User: The target is the UPF0102 protein DMB37_37450 from Nocardia.

Target sequence: MNPDPTPQTSPDELVVQYLTDEGMKVLARNWRCAYGKISLIAEDAGTTVFIHLRTRASQPFQVPAEAVTFAKQQRLRRLSLLWLAEQDGPWWRVRFDVAAVIVEPGREPEVQYFRAAF

Starting minibinder: GRLTDDERARAAAMVGEILKFEPHRRSYLQRLMKTMTPAQLRRAIRRVIIEAMEQAARERAEATERNGGRPPPD

The predicted pose of the binder on its target:
Amino acid sequence: MNPDPTPQTSPDELVVQYLTDEGMKVLARNWRCAYGKISLIAEDAGTTVFIHLRTRASQPFQVPAEAVTFAKQQRLRRLSLLWLAEQDGPWWRVRFDVAAVIVEPGREPEVQYFRAAF
Amino acid sequence: GRLTDDERARAAAMVGEILKFEPHRRSYLQRLMKTMTPAQLRRAIRRVIIEAMEQAARERAEATERNGGRPPPD
Repeated sequence: MNPDPTPQTSPDELVVQYLTDEGMKVLARNWRCAYGKISLIAEDAGTTVFIHLRTRASQPFQVPAEAVTFAKQQRLRRLSLLWLAEQDGPWWRVRFDVAAVIVEPGREPEVQYFRAAF
Repeated sequence: GRLTDDERARAAAMVGEILKFEPHRRSYLQRLMKTMTPAQLRRAIRRVIIEAMEQAARERAEATERNGGRPPPD
């Protein structure tokens, strides 16, 4: 059995481990400005990836784990542009992913990862 | 121009993303790309993004007030 990240790992650390295992390079964690925050920012083969992290129980939701409201999508897009404007590099390719950490009593947390969720 | 070809390509990509949310600024941003250094352009772009975010926040607050204090559905 392959080792899992430790069970004491926080939700954002679980996602960072997932990203690293997928060959992505984490560029920033919990980036914050006066206008909001971005949970994680990473690079994936030349694409800058902005990752929205959420924690949820598996029940009783009827909304898909990857769902992000249009208002939140627009906020994240604007925050990502602000972060990009602070960088001195090419920003031609961006992607918005969702990482849902599923927490159930008595079970190990599970990461569900959704590439290009919006 | 004040930008190298590579800097212009990078600026155009960023401006393209901004114009999805701020289409009325096309002529302004295109003029800035022709007239500004990379550092000046980065500052101007940052200002545009901040203004757009502040305007979006005002519009959200006004919509919530019109909806009896409940945020509108997305």

Advisor: Every structure and outcome here is computed by a predictive model, not measured.

User: With the starting binder as the template, can I order E17→R/M53→F without losing binding?

Advisor: Yes, predicted binding holds about steady, and the template stays. Binder R17 keeps the contact with target L81 and adds V94. Binder F53 lies against target Y35, R78 and L79 as the methionine does, so one hydrophobic side chain appears to stand in for another.

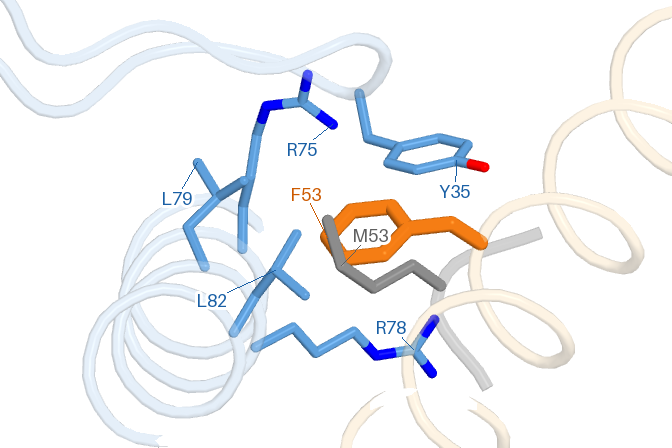
M53→F near target Y35, R78 and L79, with the old side chain gray, the new one orange and target residues blue. These views use one predicted model apiece and draw its polar contacts as dashes; some don't hold up in repeat predictions, and the text doesn't count them.

User: Does I18→R/R42→A/I49→Q leave binding unchanged?

Advisor: No, predicted binding falls sharply, and the binder cannot be placed reliably. In the template, I18 grazes target L81, R42 meets target A85 and forms a salt bridge with D88, and I49 covers target L81 and L82. Polar groups beside those leucines could be costly, as could losing the bridge.

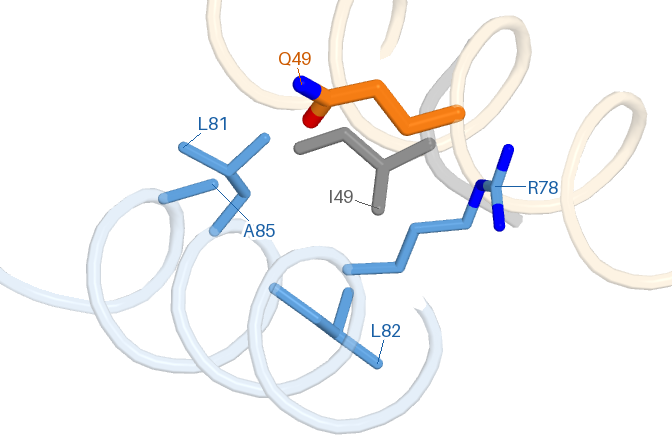
I49→Q near target L81 and L82, with the variant laid onto the template's pose.

User: Rank M14→V against the template: which is predicted to bind more strongly?

Advisor: The variant, by a large margin, and it becomes the template. Binder M14 touches target L84 and W91, while the shorter valine touches only W91. Elsewhere, binder E17 gains a salt bridge with target R77 and binder K20 reaches target Q74 and R77, although the bridge to target D88 is lost. Removing methionine may let the first helix settle differently.

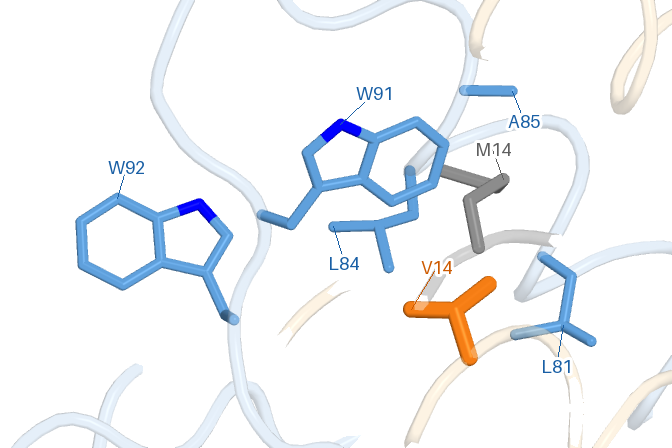
M14→V beside target L84 and W91.

User: I'm worried L41→W/R46→N might wreck binding. Should I be?

Advisor: Yes, binding is predicted to worsen greatly, with no dependable bound arrangement. Binder R46 rests on target L82 and pairs with E86, a salt bridge that short, neutral asparagine cannot make. Binder L41 only brushes target W91, and tryptophan might crowd that spot. Either mutation could be responsible.

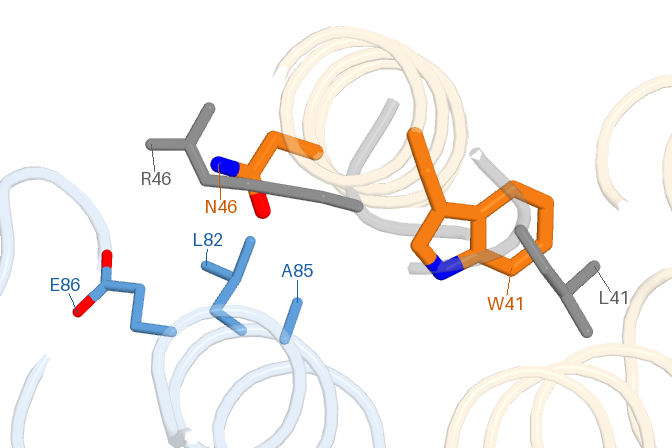
R46→N and L41→W with target L82, A85 and E86.

User: Is I45→R/I49→V/A56→L predicted to bind more strongly?

Advisor: No, it is predicted to bind far more weakly, and its placement is uncertain. In the template, I45 contacts target W91, I49 contacts target R78, L81 and L82, and A56 scarcely reaches target R78. Putting a charge in this largely hydrophobic patch is a plausible cause, though the size changes may also matter.

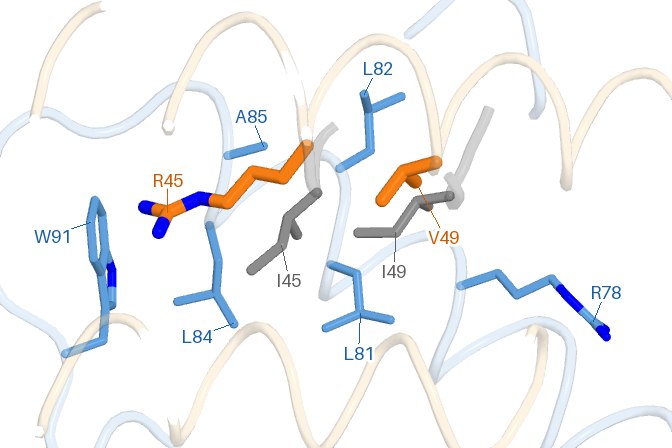
I49→V and I45→R near target L81, L82 and W91.

User: Can V14→Y/R42→V/I50→N out-bind the template?

Advisor: No, it falls far short in the prediction, which settles on no convincing complex. Binder V14, against target W91, becomes much bulkier. Valine cannot replace binder R42's hydrogen bonds to the target backbone at Q87 and G89, and binder I50, against target L82, turns polar. Any of these could hurt.

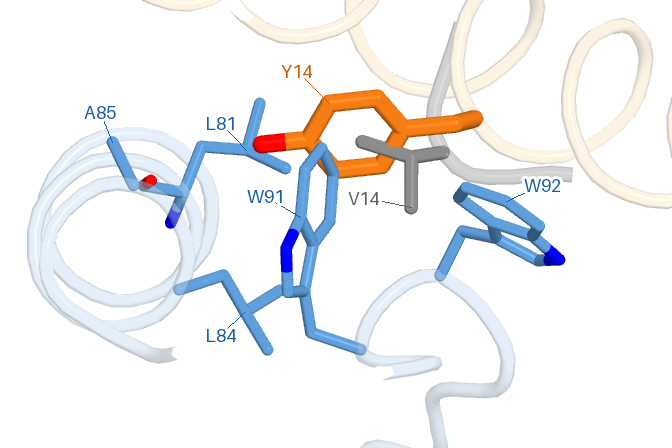
V14→Y near target L84, W91 and W92.

User: Can I order M53→F/D74→A without losing binding?

Advisor: No, binding is expected to drop. Binder F53 keeps target Y35, R78 and L79 but loses L82, and binder E54 loses its hydrogen bond to target Y35. Replacing binder D74 removes a salt bridge with target R75 and a backbone hydrogen bond with T69. Both sites give something up, so neither alone takes the blame.

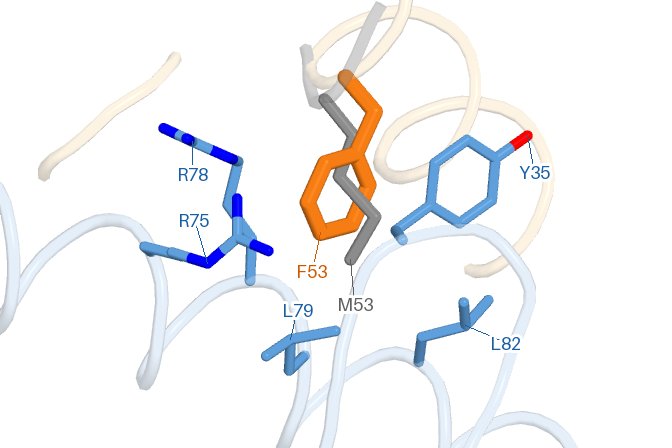
M53→F among target Y35, R78, L79 and L82.

User: Does E54→R leave binding unchanged?

Advisor: Yes, predicted binding is about the same, so the template keeps E54. Both side chains hydrogen-bond to target Y35, and arginine also leans against it. Tolerance of this reversal suggests that charge matters little here.

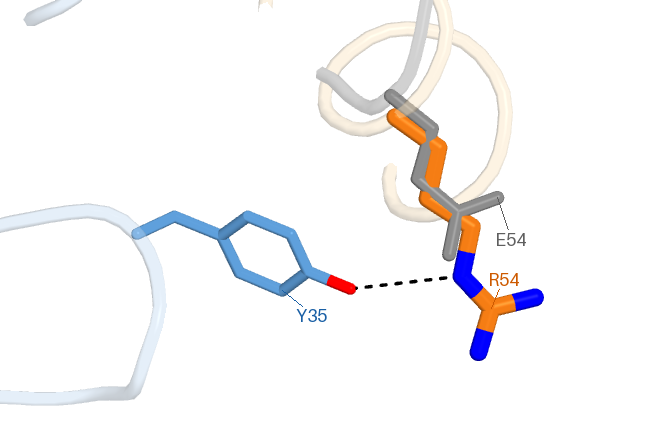
E54→R beside target Y35.

User: Rank I49→Q against the template: which is predicted to bind more strongly?

Advisor: The template, by far, and the variant has no trustworthy docked position. Binder I49 sits against target R78, L81 and L82, where glutamine's amide would probably be shielded from water without good hydrogen-bond partners. This mutation alone could account for the earlier I18→R/R42→A/I49→Q result, though that does not clear the other two.

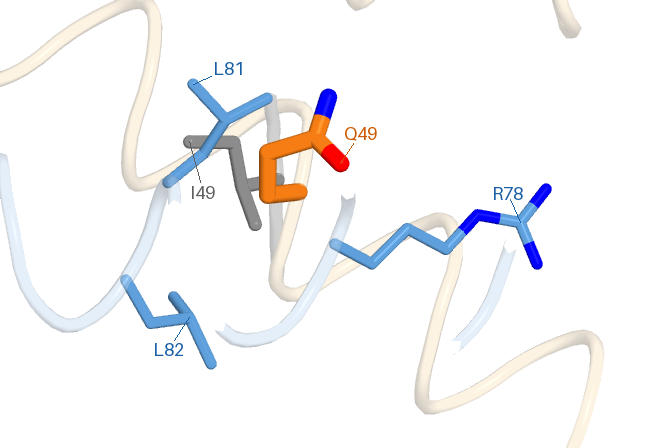
I49→Q against target R78, L81 and L82.

User: Should I worry that V14→E/R26→K might wreck binding?

Advisor: No, it is predicted to enhance binding, and both mutations enter the template. Binder V14 touches target W91, whereas E14 lies along target W92 and R93 and hydrogen-bonds to the backbone of V94. A carboxylate suits an available backbone NH on a strand. Binder E17 and I18 gain backbone hydrogen bonds with target R77, while E17 loses its salt bridge. Binder position 26 has no steady contact either way, so E14 is the likelier contributor, although it is not isolated here.

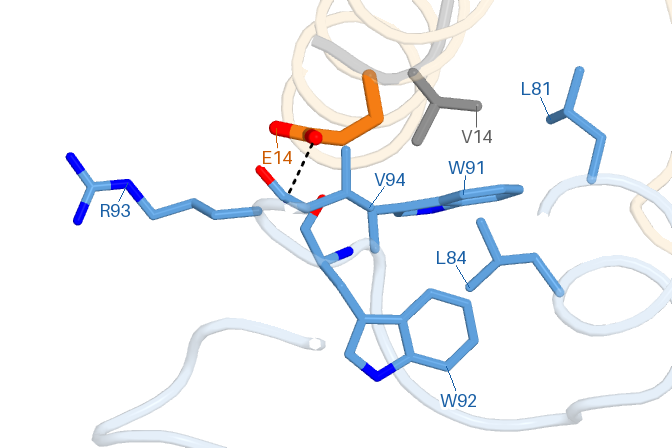
V14→E near target W91, W92, R93 and V94.

User: Is E14→M predicted to bind more strongly?

Advisor: No, predicted binding is far weaker. Binder M14 returns to target L84 and W91, giving up the strand contacts and the V94 hydrogen bond. The backbone bonds with target R77 also disappear. New packing elsewhere does not compensate, which suggests that glutamate helps position the whole helix.

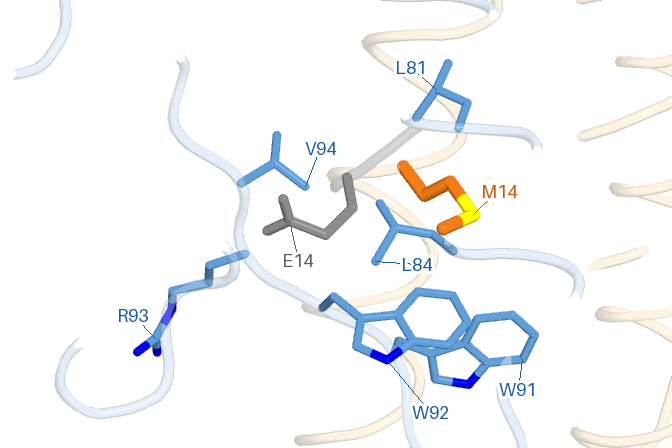
E14→M near target L84, W91, W92 and V94.

User: Can F21→Y/I49→A/M53→F out-bind the template?

Advisor: Yes, it is predicted to, and it becomes the template. In the binder's loop, Y21 keeps target F70 and adds Q74. On its third helix, A49 retains target L81 and L82 but loses R78, while F53 adds target L82 to Y35, R75, R78 and L79. Earlier designs with F53 show no gain, so the small alanine one turn away may give the ring room, but the three effects are not separated.

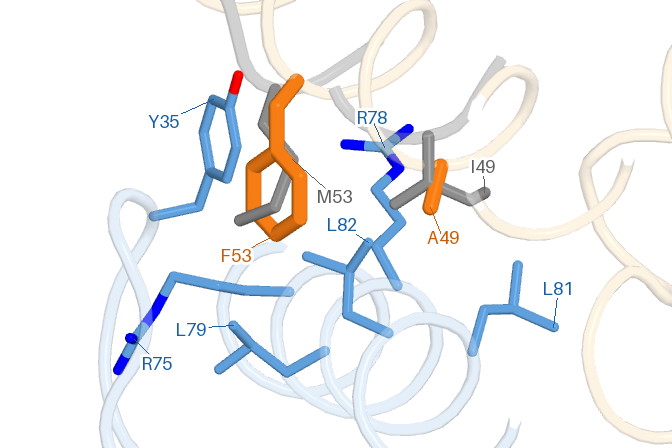
M53→F and I49→A with target Y35, R78, L79, L81 and L82.

User: Can I order Y21→H without losing binding?

Advisor: Yes, binding is expected to hold, and Y21 stays in the template. Binder H21 keeps target F70 but loses Q74, suggesting that a smaller ring suffices and the Q74 contact is dispensable.

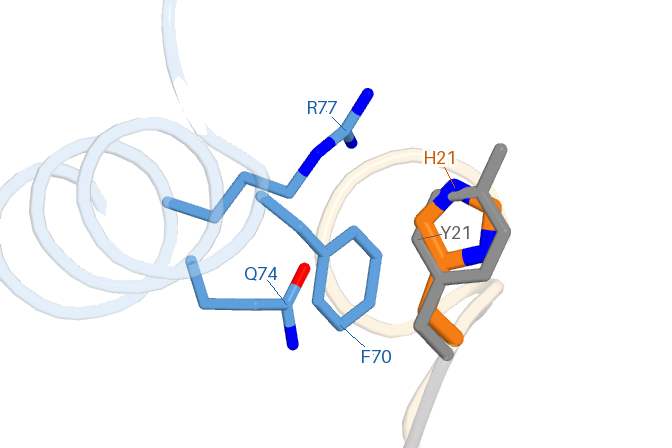
Y21→H near target F70, Q74 and R77.

User: Does K20→F leave binding unchanged?

Advisor: No, predicted binding goes down steeply. Binder K20 sits in a loop near target R77, another positive charge, while F20 makes no lasting contact. Binder F53 loses target R75, but that also happens without penalty in Y21→H. Removing a repulsion would ordinarily help, so the contacts do not explain this result.

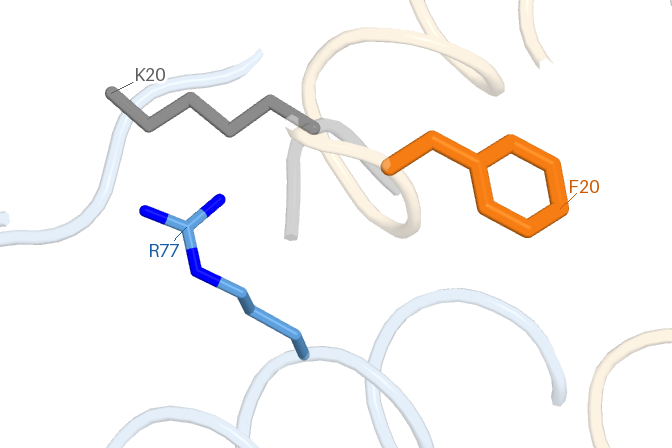
K20→F near target R77.

User: Rank R42→Y/I45→M/I50→L against the template: which is predicted to bind more strongly?

Advisor: The template has the stronger predicted binding. Binder Y42 adds a hydrogen bond to the backbone of target Q87, M45 adds target L84 and A85, and L50 adds target L82. However, binder I18 loses target F96, and binder R25 approaches the like-charged target R78. Local gains may come at the expense of fit elsewhere.

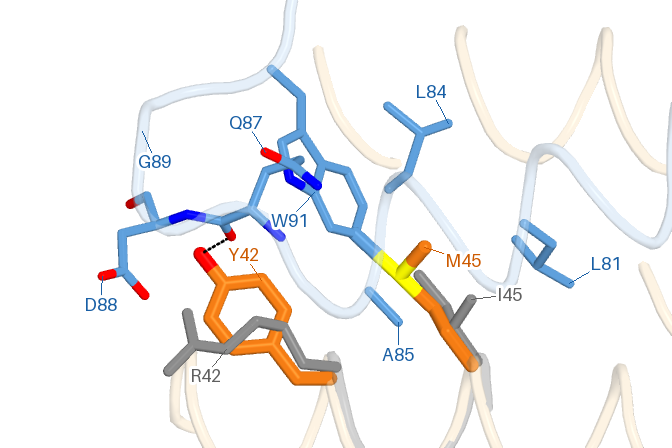
R42→Y and I45→M near target L84, A85, Q87 and W91.

User: I'm worried E17→D/D74→S might wreck binding. Should I be?

Advisor: No, predicted binding is about level, and the template stays. Binder D17 keeps the backbone hydrogen bond with target R77 but loses the salt bridge that E17 makes in this template, along with target V94. Binder S74 loses only a glancing contact with target A71. The bridge therefore seems unnecessary.

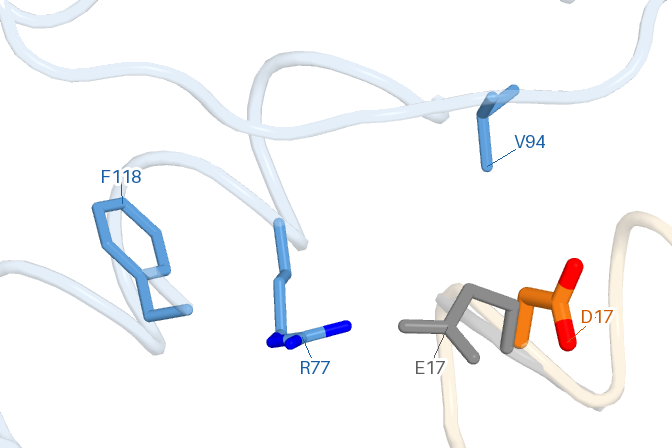
E17→D near target R77, V94 and F118.

User: Is E17→R alone predicted to bind more strongly?

Advisor: Yes, modelled binding is stronger, and R17 joins the template. It hardly reaches target R77, giving up glutamate's bonds there and its contact with target V94. Binder A11, L41 and R42 also lose target W91. These losses offer no explanation for the improvement.

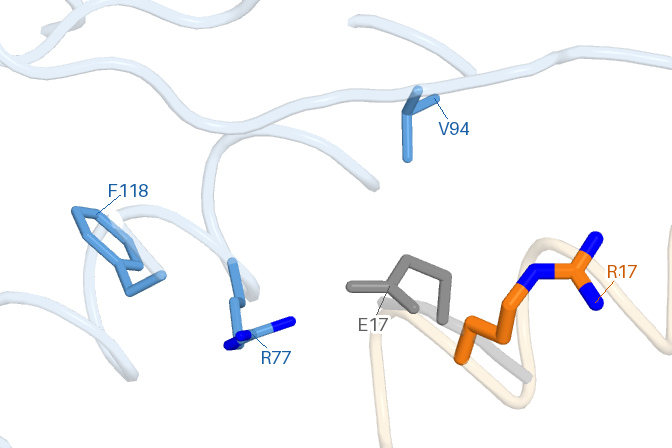
E17→R near target R77, V94 and F118.

User: Can Y21→L out-bind the template?

Advisor: No, it is predicted to fall short. Binder L21 loses target F70 and Q74, and binder E22 loses its salt bridge with target R78, although the first helix gains contacts. Phenylalanine, tyrosine and histidine all reach target F70 from this position, so a ring may help hold the loop in place.

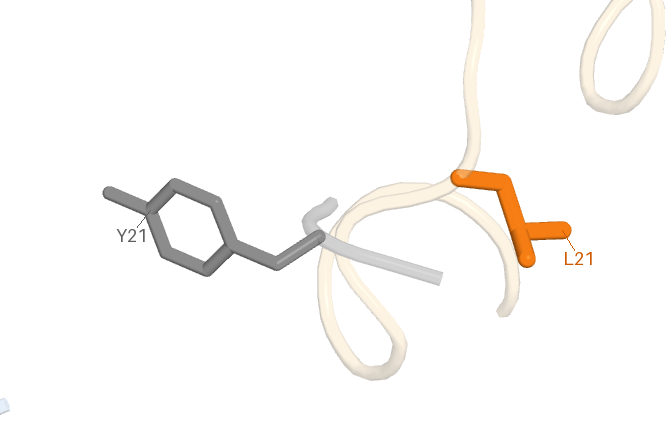
Y21→L, with the old binder laid onto the new pose and no target residue close enough to draw.

User: Which design is best overall?

Advisor: The predictions favor M14→E/E17→R/F21→Y/R26→K/I49→A/M53→F, which ranks far above the start and has a confidently modelled interface.

Final sequence: GRLTDDERARAAAEVGRILKYEPHRKSYLQRLMKTMTPAQLRRAIRRVAIEAFEQAARERAEATERNGGRPPPD

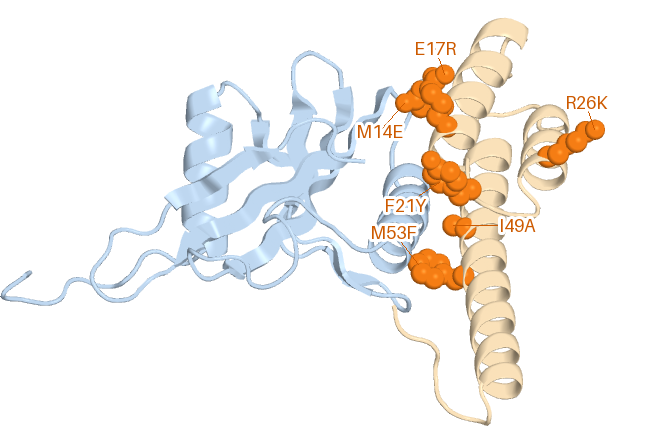
The final complex, with the target pale blue, the binder pale orange and side chains that differ from the start as orange spheres.

User: What does this target want from a binder?

Advisor: The predictions favor a hydrophobic face over target Y35, L79, L81, L82 and A85, supplied largely by binder I18, I45, A49, I50 and F53. Binder position 49 does best kept nonpolar, and small A49 with aromatic F53 is favored in a combination that includes Y21. Around that face, they favor glutamate at binder 14, reaching the backbone of target V94, and a ring at binder 21 against target F70. Binder K20 and, in the final background, R17 are also preferred, for unclear reasons, while position 54 accepts either charge.

In the binder, they argue against glutamine at 49, methionine at 14, phenylalanine at 20 and leucine at 21. Polar replacements at 18, 45 and 50, and replacing R42 or R46, also warrant caution, though that evidence comes only from combined mutations. Extra contacts or salt bridges do not by themselves ensure stronger predicted binding.